# Mutations in a minibinder against a bacterial NTP transferase domain-containing protein

The starting design was a helical minibinder of 68 residues, which sat against a patch of loops and helices on a bacterial NTP transferase domain-containing protein.

Target sequence: MNSSFSKPKRIAAIIEARMTSSRLPGKVLMDVCGKPALQHLVDRLRQVETIDDIVIATTYNFDDDPVHALAEQLGVLCYRGSESDVLGRVLGAAKTFSVDVIVEITADCPLLDPQISARCIDAYFDSGSDYVCIDTGSYPSGLETQVFATSVLSEVDASHRDDPDAREHVSLPIYQQGSPYKLHYLQPSGEHLWPGLRLDLDTAEDYAFISAIYQALYAEDPYFGLSKILKLLDDPGFSMHRHRPVTG

Starting design: EETLLELLKIMMSPEQFEDFLEYLEEQGVDPDDPSVSDKEIFRQWIAFLRAIFTGTGPVAARLLRRRR

Folding the sequences together gives this model.
């Protein structure tokens, strides 16, 4: 049914999640305030009204059976594909579930701010860009919401079949230096500016840090955003207090 | 440096960790046995989590009964 009236774009968050990790095995399912880290990420993405569906893109390895089981328990979609061909897994998920616009999320972002994610999606449509994300040189890491069309990823797939960096990092050929695509990066407000702060989950130290933030904020506001996180980290009374870098 | 079991003790609630130790005993895995590798602990953890999230197996059945 292809007519002059545009049909609604189907927008899905596709979360790359697997149990293997060299520094923190099984990190995506570790407990944070009584729920798996991956569940917190799903719960946060569910706050984004412009996201039509959530897909967990995991592997068909036996080790990822609990990731698939969690996806079913949470009532989200699940796609299982190659462990090493992450691009193929994300594209396969998008095609299987008829996704027009991919909101690519990595499962190591349990502190994702749904309001920032919503702004990335809005900016994608408002700017007419091929790719939108936060400016990673200015925002803390661990908040990445990458927005691009399934058709763009199909082009990347076809042109990078033998490029191991593209297969592992998915959107890299879209945003890398010299790319032909139009890019748009959200700039942080002054209160969100904290270059070099890491909010992603990679090591046991990161887990302790993220758990302390959840312990302080989750009970009062289960969808606490970046503003509350940074205010907490600026508080000298917080056990994991951090010093904001001097800019300029 | 730290074993996987030591990391899991930190990264689970105390109740979850006790449930996992009980699971290991049921599987015949002694975590104090020097022949038990991190790879074996990881495989057991995968199976434990799968049982919990699907509500299947003897450990899951006991945990569900305890919650009632």
């Amino acid at each position: 049914m292809n007519s002059s009236f545009s049909k609604p774009k189907r927008i899905a968050a596709i979360i790359e999640a697997r149990m293997t990790s060299s520094r923190l095995p099984g990190k995506v399912l570790m407990d944070v305030c009584g729920k798996p880290a991956l569940q917190h990420l799903v719960d946060r993405l569910r706050q984004v009204e412009t996201i039509d569906d959530i897909v967990i893109a995991t592997t068909y390895n036996f080790d990822d059976d609990p990731v698939h089981a969690l996806a079913e328990q949470l009532g989200v979609l699940c796609y299982r594909g190659s462990e090493s061909d992450v691009l193929g897994r994300v594209l396969g998920a998008a095609k299987t579930f008829s996704v027009d616009v991919i909101v690519e999320i990595t499962a190591d972002c349990p502190l994702l701010d749904p309001q920032i994610s919503a702004r990335c999606i809005d900016a994608y449509f408002d700017s007419g860009s091929d790719y939108v994300c936060i400016d990673t040189g200015s925002y803390p890491s661990g908040l990445e919401t990458q927005v691009f069309a399934t058709s763009v990823l199909s082009e990347v797939d076809a042109s990078h079949r033998d490029d191991p960096d593209a297969r592992e990092h998915v959107s890299l050929p879209i945003y890398q230096q010299g790319s032909p695509y139009k890019l748009h990066y959200l700039q942080p407000s002054g209160e969100h500016l904290w270059p070099g702060l890491r909010l992603d989950l990679d090591t046991a130290e990161d887990y302790a840090f993220i758990s302390a933030i959840y312990q302080a904020l989750y009970a009062e506001d289960p969808y606490f955003g970046l503003s509350k996180i940074l205010k907490l980290l600026d508080d000298p009374g917080f056990s994991m207090h951090r010093h904001r870098p001097v800019t300029g | 440096e730290e074993t996987l079991l030591e990391l899991l003790k930190i990264m689970m609630s105390p109740e979850q960790f006790e449930d996992f130790l009980e699971y290991l005993e049921e599987q015949g895995v002694d975590p104090d046995d020097p022949s038990v590798s991190d790879k074996e602990i990881f495989r057991q953890w995968i199976a434990f989590l799968r049982a919990i999230f699907t509500g299947t197996g003897p450990v899951a059945a006991r945990l569900l009964r305890r919650r009632r």

All structures and outcomes here were computed, and none was measured in an experiment.

The binder's third helix laid F42, W45, I46, L49 and F53 across a largely nonpolar surface that included target M19, P25, L29, P66 and L70, while its R50 formed a salt bridge with target D65. Binder M11, in the first helix, and Q16, in the second, both hydrogen-bonded to target D31. All mutations below were made in the binder, each time on the best design so far.

Mutant 1. Q16R/I46N was computed to be unfavorable relative to the starting design. Arginine lost the hydrogen bond from Q16 to target D31. Asparagine kept the contacts of I46 with target D63 and P66 but gave up those with M19 and F62. Either loss could have been responsible.

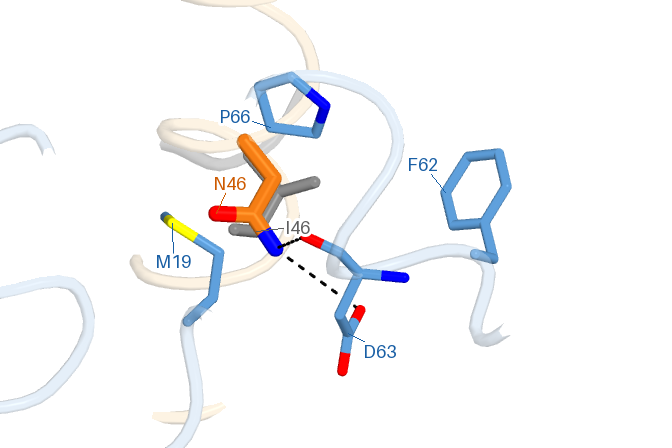
I46N beside target M19, F62, D63 and P66, with the old side chain in gray, the new one in orange and target residues in blue. Here and below, any dashes link polar atoms that lie close in one sampled model; the description keeps to bonds found in a majority of the models.

Mutant 2. L4K/F53G gave a large predicted loss. L4, in the first helix, had no lasting contact with the target, whereas the F53 ring lay among target L29, P36, P66, A69 and L70. The mutant could not be placed reliably, probably because glycine left that hydrophobic patch uncovered, although L4K may have contributed.

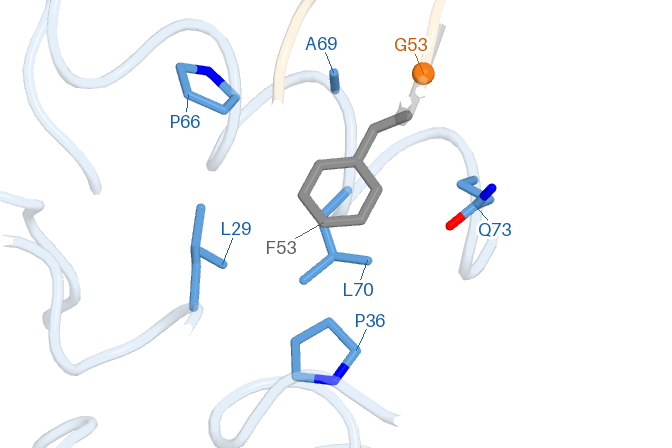
F53G, overlaid on the earlier design's pose, with target L29, P36, P66, A69 and L70.

Mutant 3. With I10T/F42M, computed binding went down sharply, and no dependable arrangement of the complex emerged. I10 had only grazed target Y207, while F42 had rested on target M19, P25 and D63. Trading a flat ring for a flexible chain may have loosened that packing, but neither mutation was tested alone.

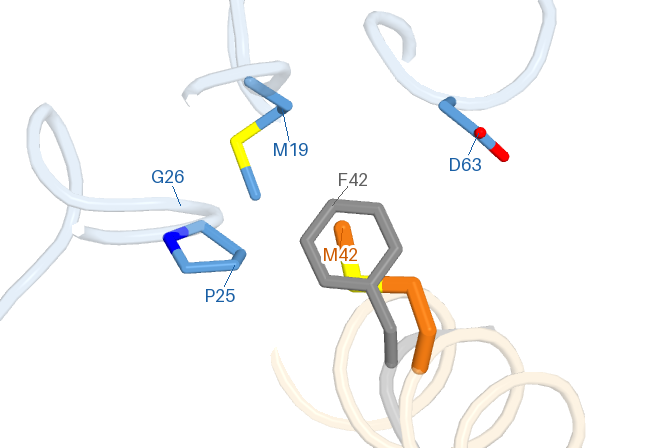
F42M with target M19, P25, G26 and D63.

Mutant 4. L7Y/I46R was much less likely to bind, by the model, which left its position uncertain. L7, in the first helix, had just brushed target A204. Arginine at 46 brought a long, charged side chain to where isoleucine had met target M19, F62 and P66, plausibly a poor match for those nonpolar neighbors.

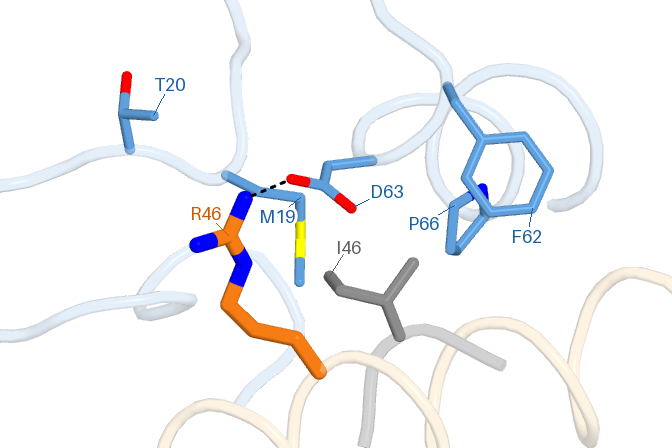
I46R with target M19, T20, F62, D63 and P66.

Mutant 5. L49E/F53T was predicted to impair binding severely. L49 and F53, a helical turn apart, had both leaned on target L29 and P66. A carboxylate and a small polar side chain were presumably poor cover for this hydrophobic surface, and the binder found no convincing placement.

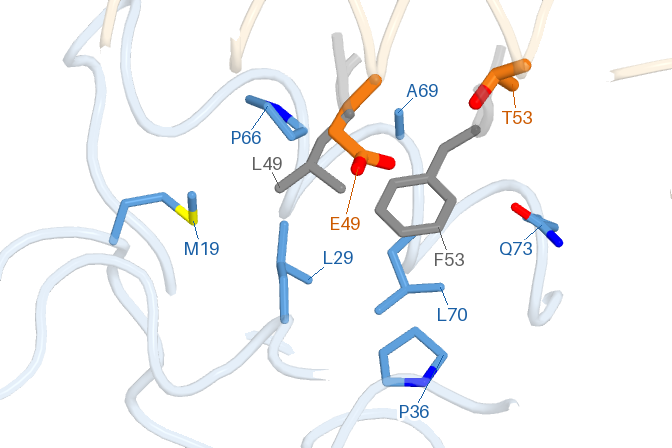
L49E/F53T with target L29, P36, P66, A69 and L70.

Mutant 6. L4M/I46D was computed to be strongly unfavorable, with no reliable structure for the complex. Since L4 had made no regular target contact, aspartate was the likelier cause. It would have removed nonpolar packing at 46 and set a negative charge near target D63.

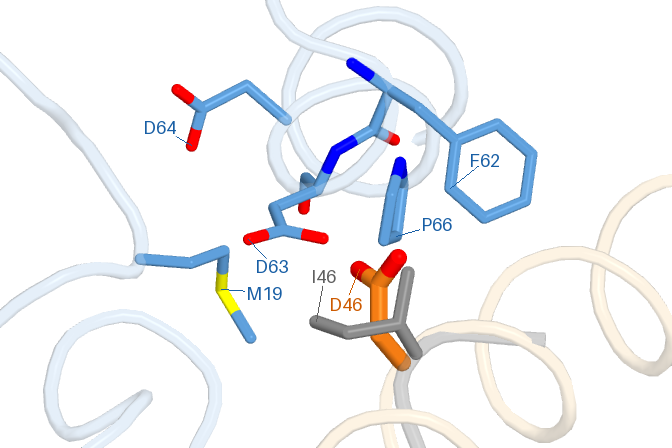
I46D, overlaid on the earlier design's pose, with target M19, F62, D63, D64 and P66.

Mutant 7. I46H/R50H brought a large predicted loss and an uncertain binding mode. Histidine is more polar than isoleucine and, being mostly neutral, would hardly replace the salt bridge from R50 to target D65. The two effects could not be separated.

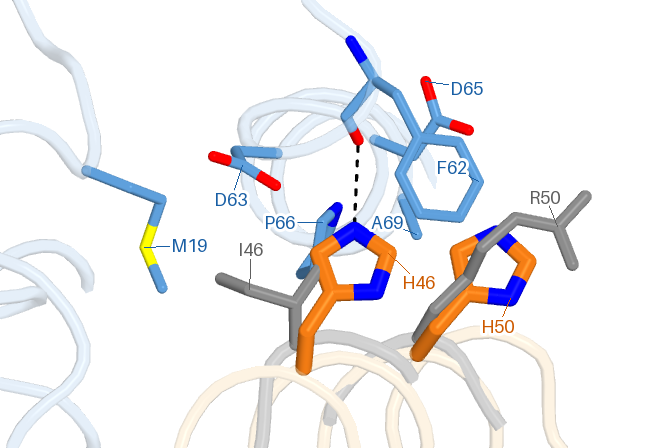
I46H/R50H with target M19, F62, D63, D65 and P66.

Mutant 8. I46K sent computed binding down steeply. This mutation alone left the model unable to seat the binder with confidence. Although acidic target D63 was nearby, lysine apparently could not make up for the compact packing of isoleucine against target M19, F62 and P66.

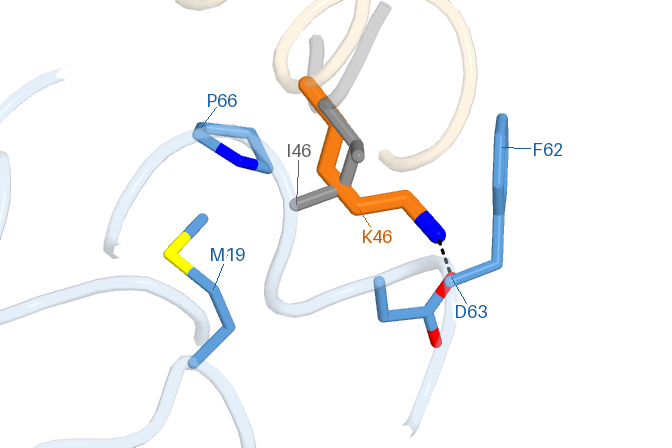
I46K with target M19, F62, D63 and P66.

Mutant 9. M11W/M12H was far less likely to bind, by the model. M11 had nestled among target L24, M30, A204 and Y207, with a backbone hydrogen bond to target D31, while M12, in the following loop, made only glancing contact. Tryptophan may have been too bulky, but there was no trustworthy structure to show this, and M12H could have shared the blame.

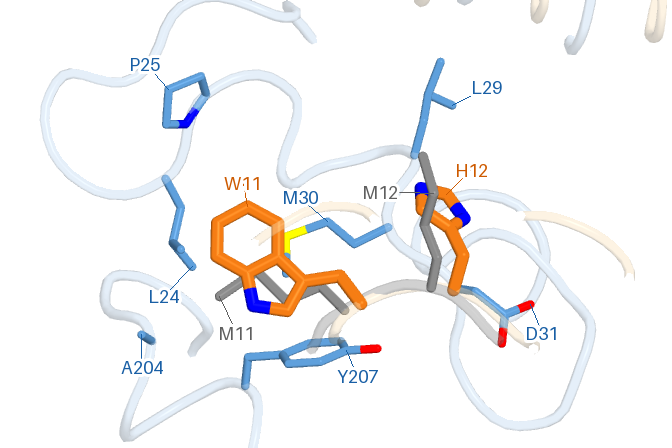
M11W/M12H with target L24, M30, D31, A204 and Y207.

Mutant 10. L49K/F53A was predicted to impair binding greatly, and its placement was unresolved. Lysine put a charge where leucine had met target L29 and P66, and alanine removed the neighboring ring. As in mutant 5, lost hydrophobic packing was the likely explanation. The starting design remained the best design so far.

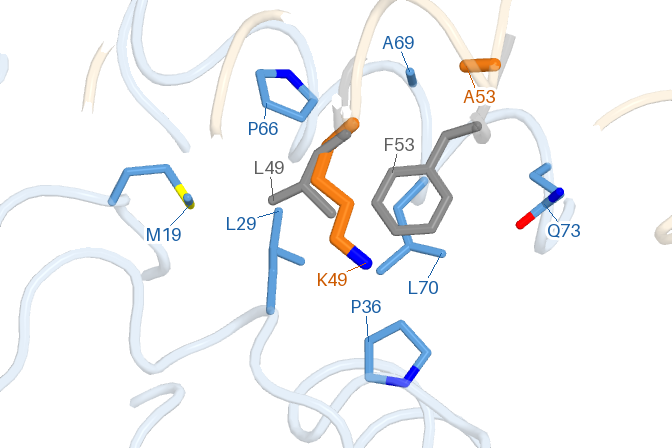
L49K/F53A, overlaid on the earlier design's pose, with target L29, P36, P66, A69 and L70.

Mutant 11. R50Y was computed to be favorable. Tyrosine gave up the salt bridge with target D65 but stayed against that residue and also reached target P66 and A69. A ring lying along the target helix seemed to be worth more than the charge pair. R50Y was carried forward in the new best design so far.

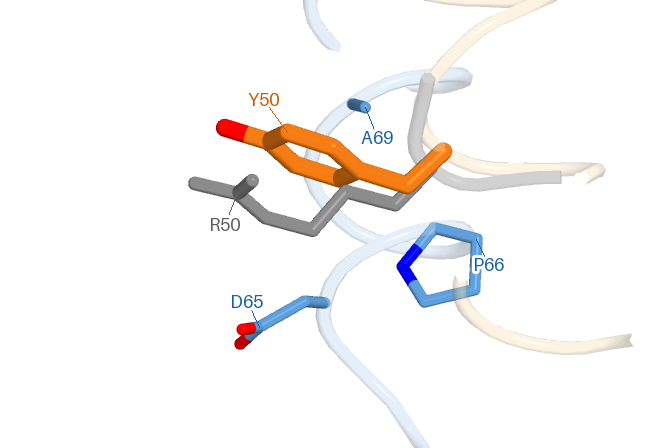
R50Y with target D65, P66 and A69.

Mutant 12. E2Y/K9A left computed binding about level with the R50Y design. Neither position 2, in the opening loop, nor position 9, in the first helix, held a contact with the target before or after. Neither mutation was kept.

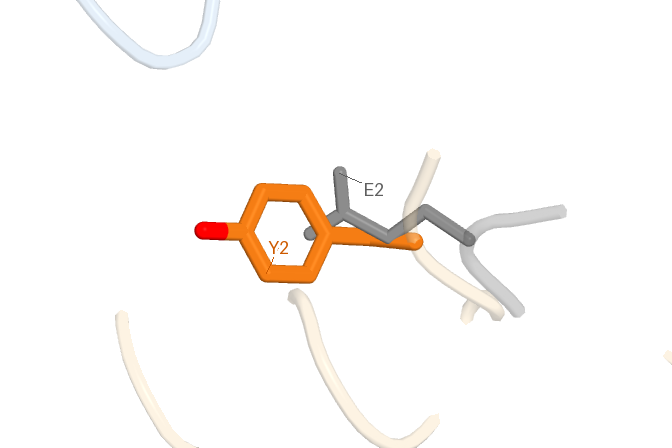
E2Y, with no target residue near enough to be drawn.

Mutant 13. I46F gave a large predicted loss, and the complex could not be modelled with confidence. In the best design so far, I46 sat against target M19, D63 and P66. Phenylalanine is also hydrophobic, so the result suggested that size and shape mattered here as well.

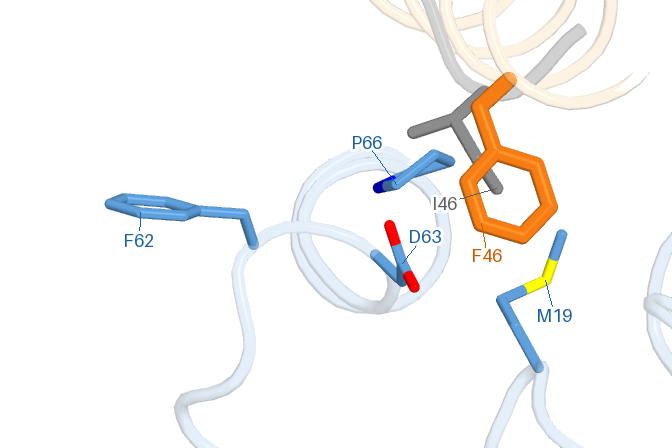
I46F with target M19, F62, D63 and P66.

Mutant 14. With Y50K/F53I, computed binding went down. Lysine restored the salt bridge to target D65 but lost the tyrosine's contacts with target P66 and A69, and isoleucine fell short of target L29 and P36. Elsewhere, binder L4 and I10 picked up contacts, while Q16 lost its hydrogen bond to target D31 and W45 left target M30. Removing both rings may have shifted the binder.

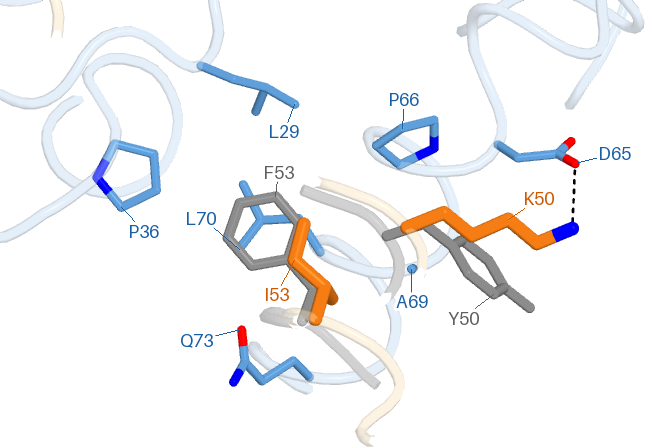
Y50K/F53I with target L29, P36, D65, P66, A69 and L70.

Mutant 15. F42W/A60G was predicted to improve binding. In the R50Y design, F42 touched target P25 and D63. Tryptophan kept these, added target M19 and G26, and hydrogen-bonded to target D63, although binder W45 lost contact with target M30. Position 60, in the fourth helix, had no consistent target contact either way, so the larger ring with its NH donor was the probable source of the gain, though it was not tested alone. Both mutations joined R50Y in the best design so far.

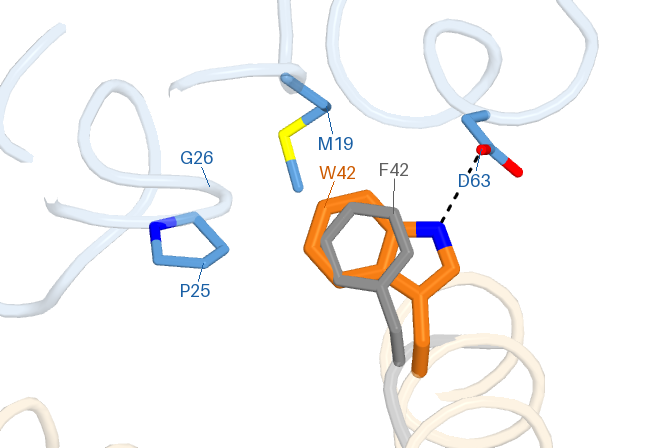
F42W with target M19, P25, G26 and D63.

Mutant 16. M12S/F53V was computed to be highly unfavorable against that new design. Position 12 stayed at the fringe of the interface. Valine kept target A69 and L70 but lost L29, P36 and P66, and a new backbone hydrogen bond to target Q73 evidently did not compensate. Binder W42 and W45 also shed contacts, suggesting a loosening along the third helix, even as M11 gained target P25.

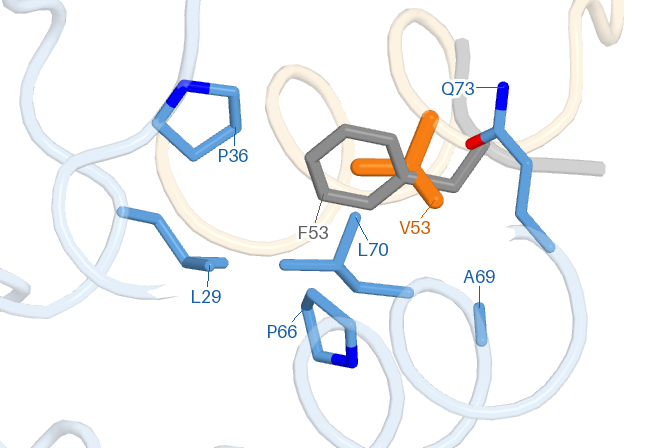
F53V with target L29, P36, P66, A69, L70 and Q73.

Mutant 17. I46L/F53V was much less likely to bind, by the model. Valine again reached only target A69 and L70, and leucine kept target M19 and D63 but not P66. Binder L49 also came off target P66, and W45 off target M19. Both mutations preserved hydrophobicity, so poorer fit around the proline was a plausible cause, with the share due to I46L unknown.

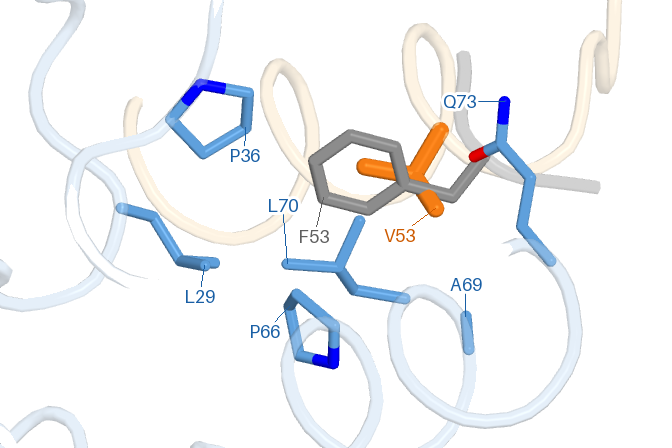
F53V among target L29, P36, P66, A69 and L70.

Mutant 18. K9A was predicted to be roughly neutral. Position 9 again stayed off the interface. Binder M11 gained contact with target A204, and W45 with target M30, but these shifts were not reflected in the outcome, and the mutation was not kept.

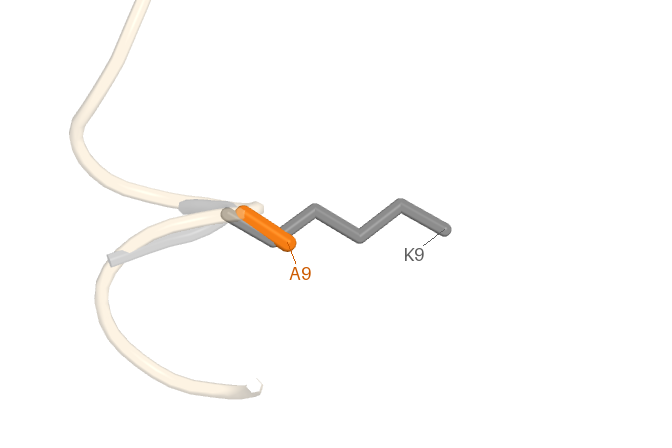
K9A, with no target residue near enough to be drawn.

The best design overall was mutant 15, carrying F42W/R50Y/A60G. It was a large predicted gain over the starting design, and its interface was modelled with confidence.

Final design: EETLLELLKIMMSPEQFEDFLEYLEEQGVDPDDPSVSDKEIWRQWIAFLYAIFTGTGPVGARLLRRRR

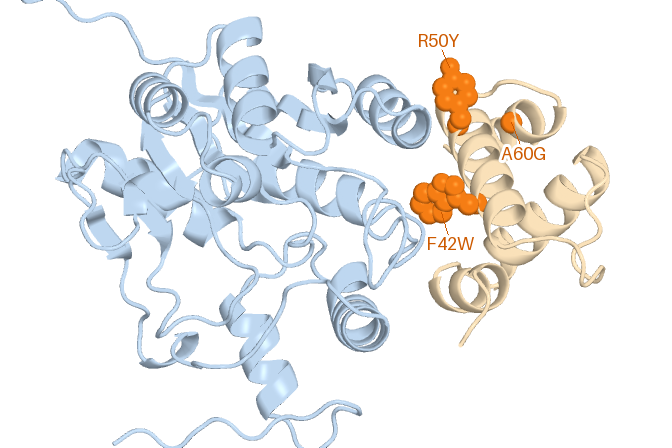
The final complex, with the target in pale blue, the binder in pale orange and the side chains that differ from the start as orange spheres.

Against this target, the predictions favored a binder helix with closely fitted nonpolar side chains. The preferred set was tryptophan at 42, packing on the target loop and hydrogen-bonding to target D63; isoleucine at 46 and leucine at 49, around target P66; tyrosine at 50 in place of a salt bridge; and phenylalanine at 53, spanning from target L29 and P36 to L70. Binder W45 added packing, and M11 and Q16 held target D31, though none of these was varied alone.

The predictions disfavored charged, polar or aromatic replacements at 46. They also went against every mutant with a smaller residue at 53, a charge at 49 or tryptophan at 11, although those always came paired with another mutation. The changes tried at 2 and 9, off the interface, made little predicted difference.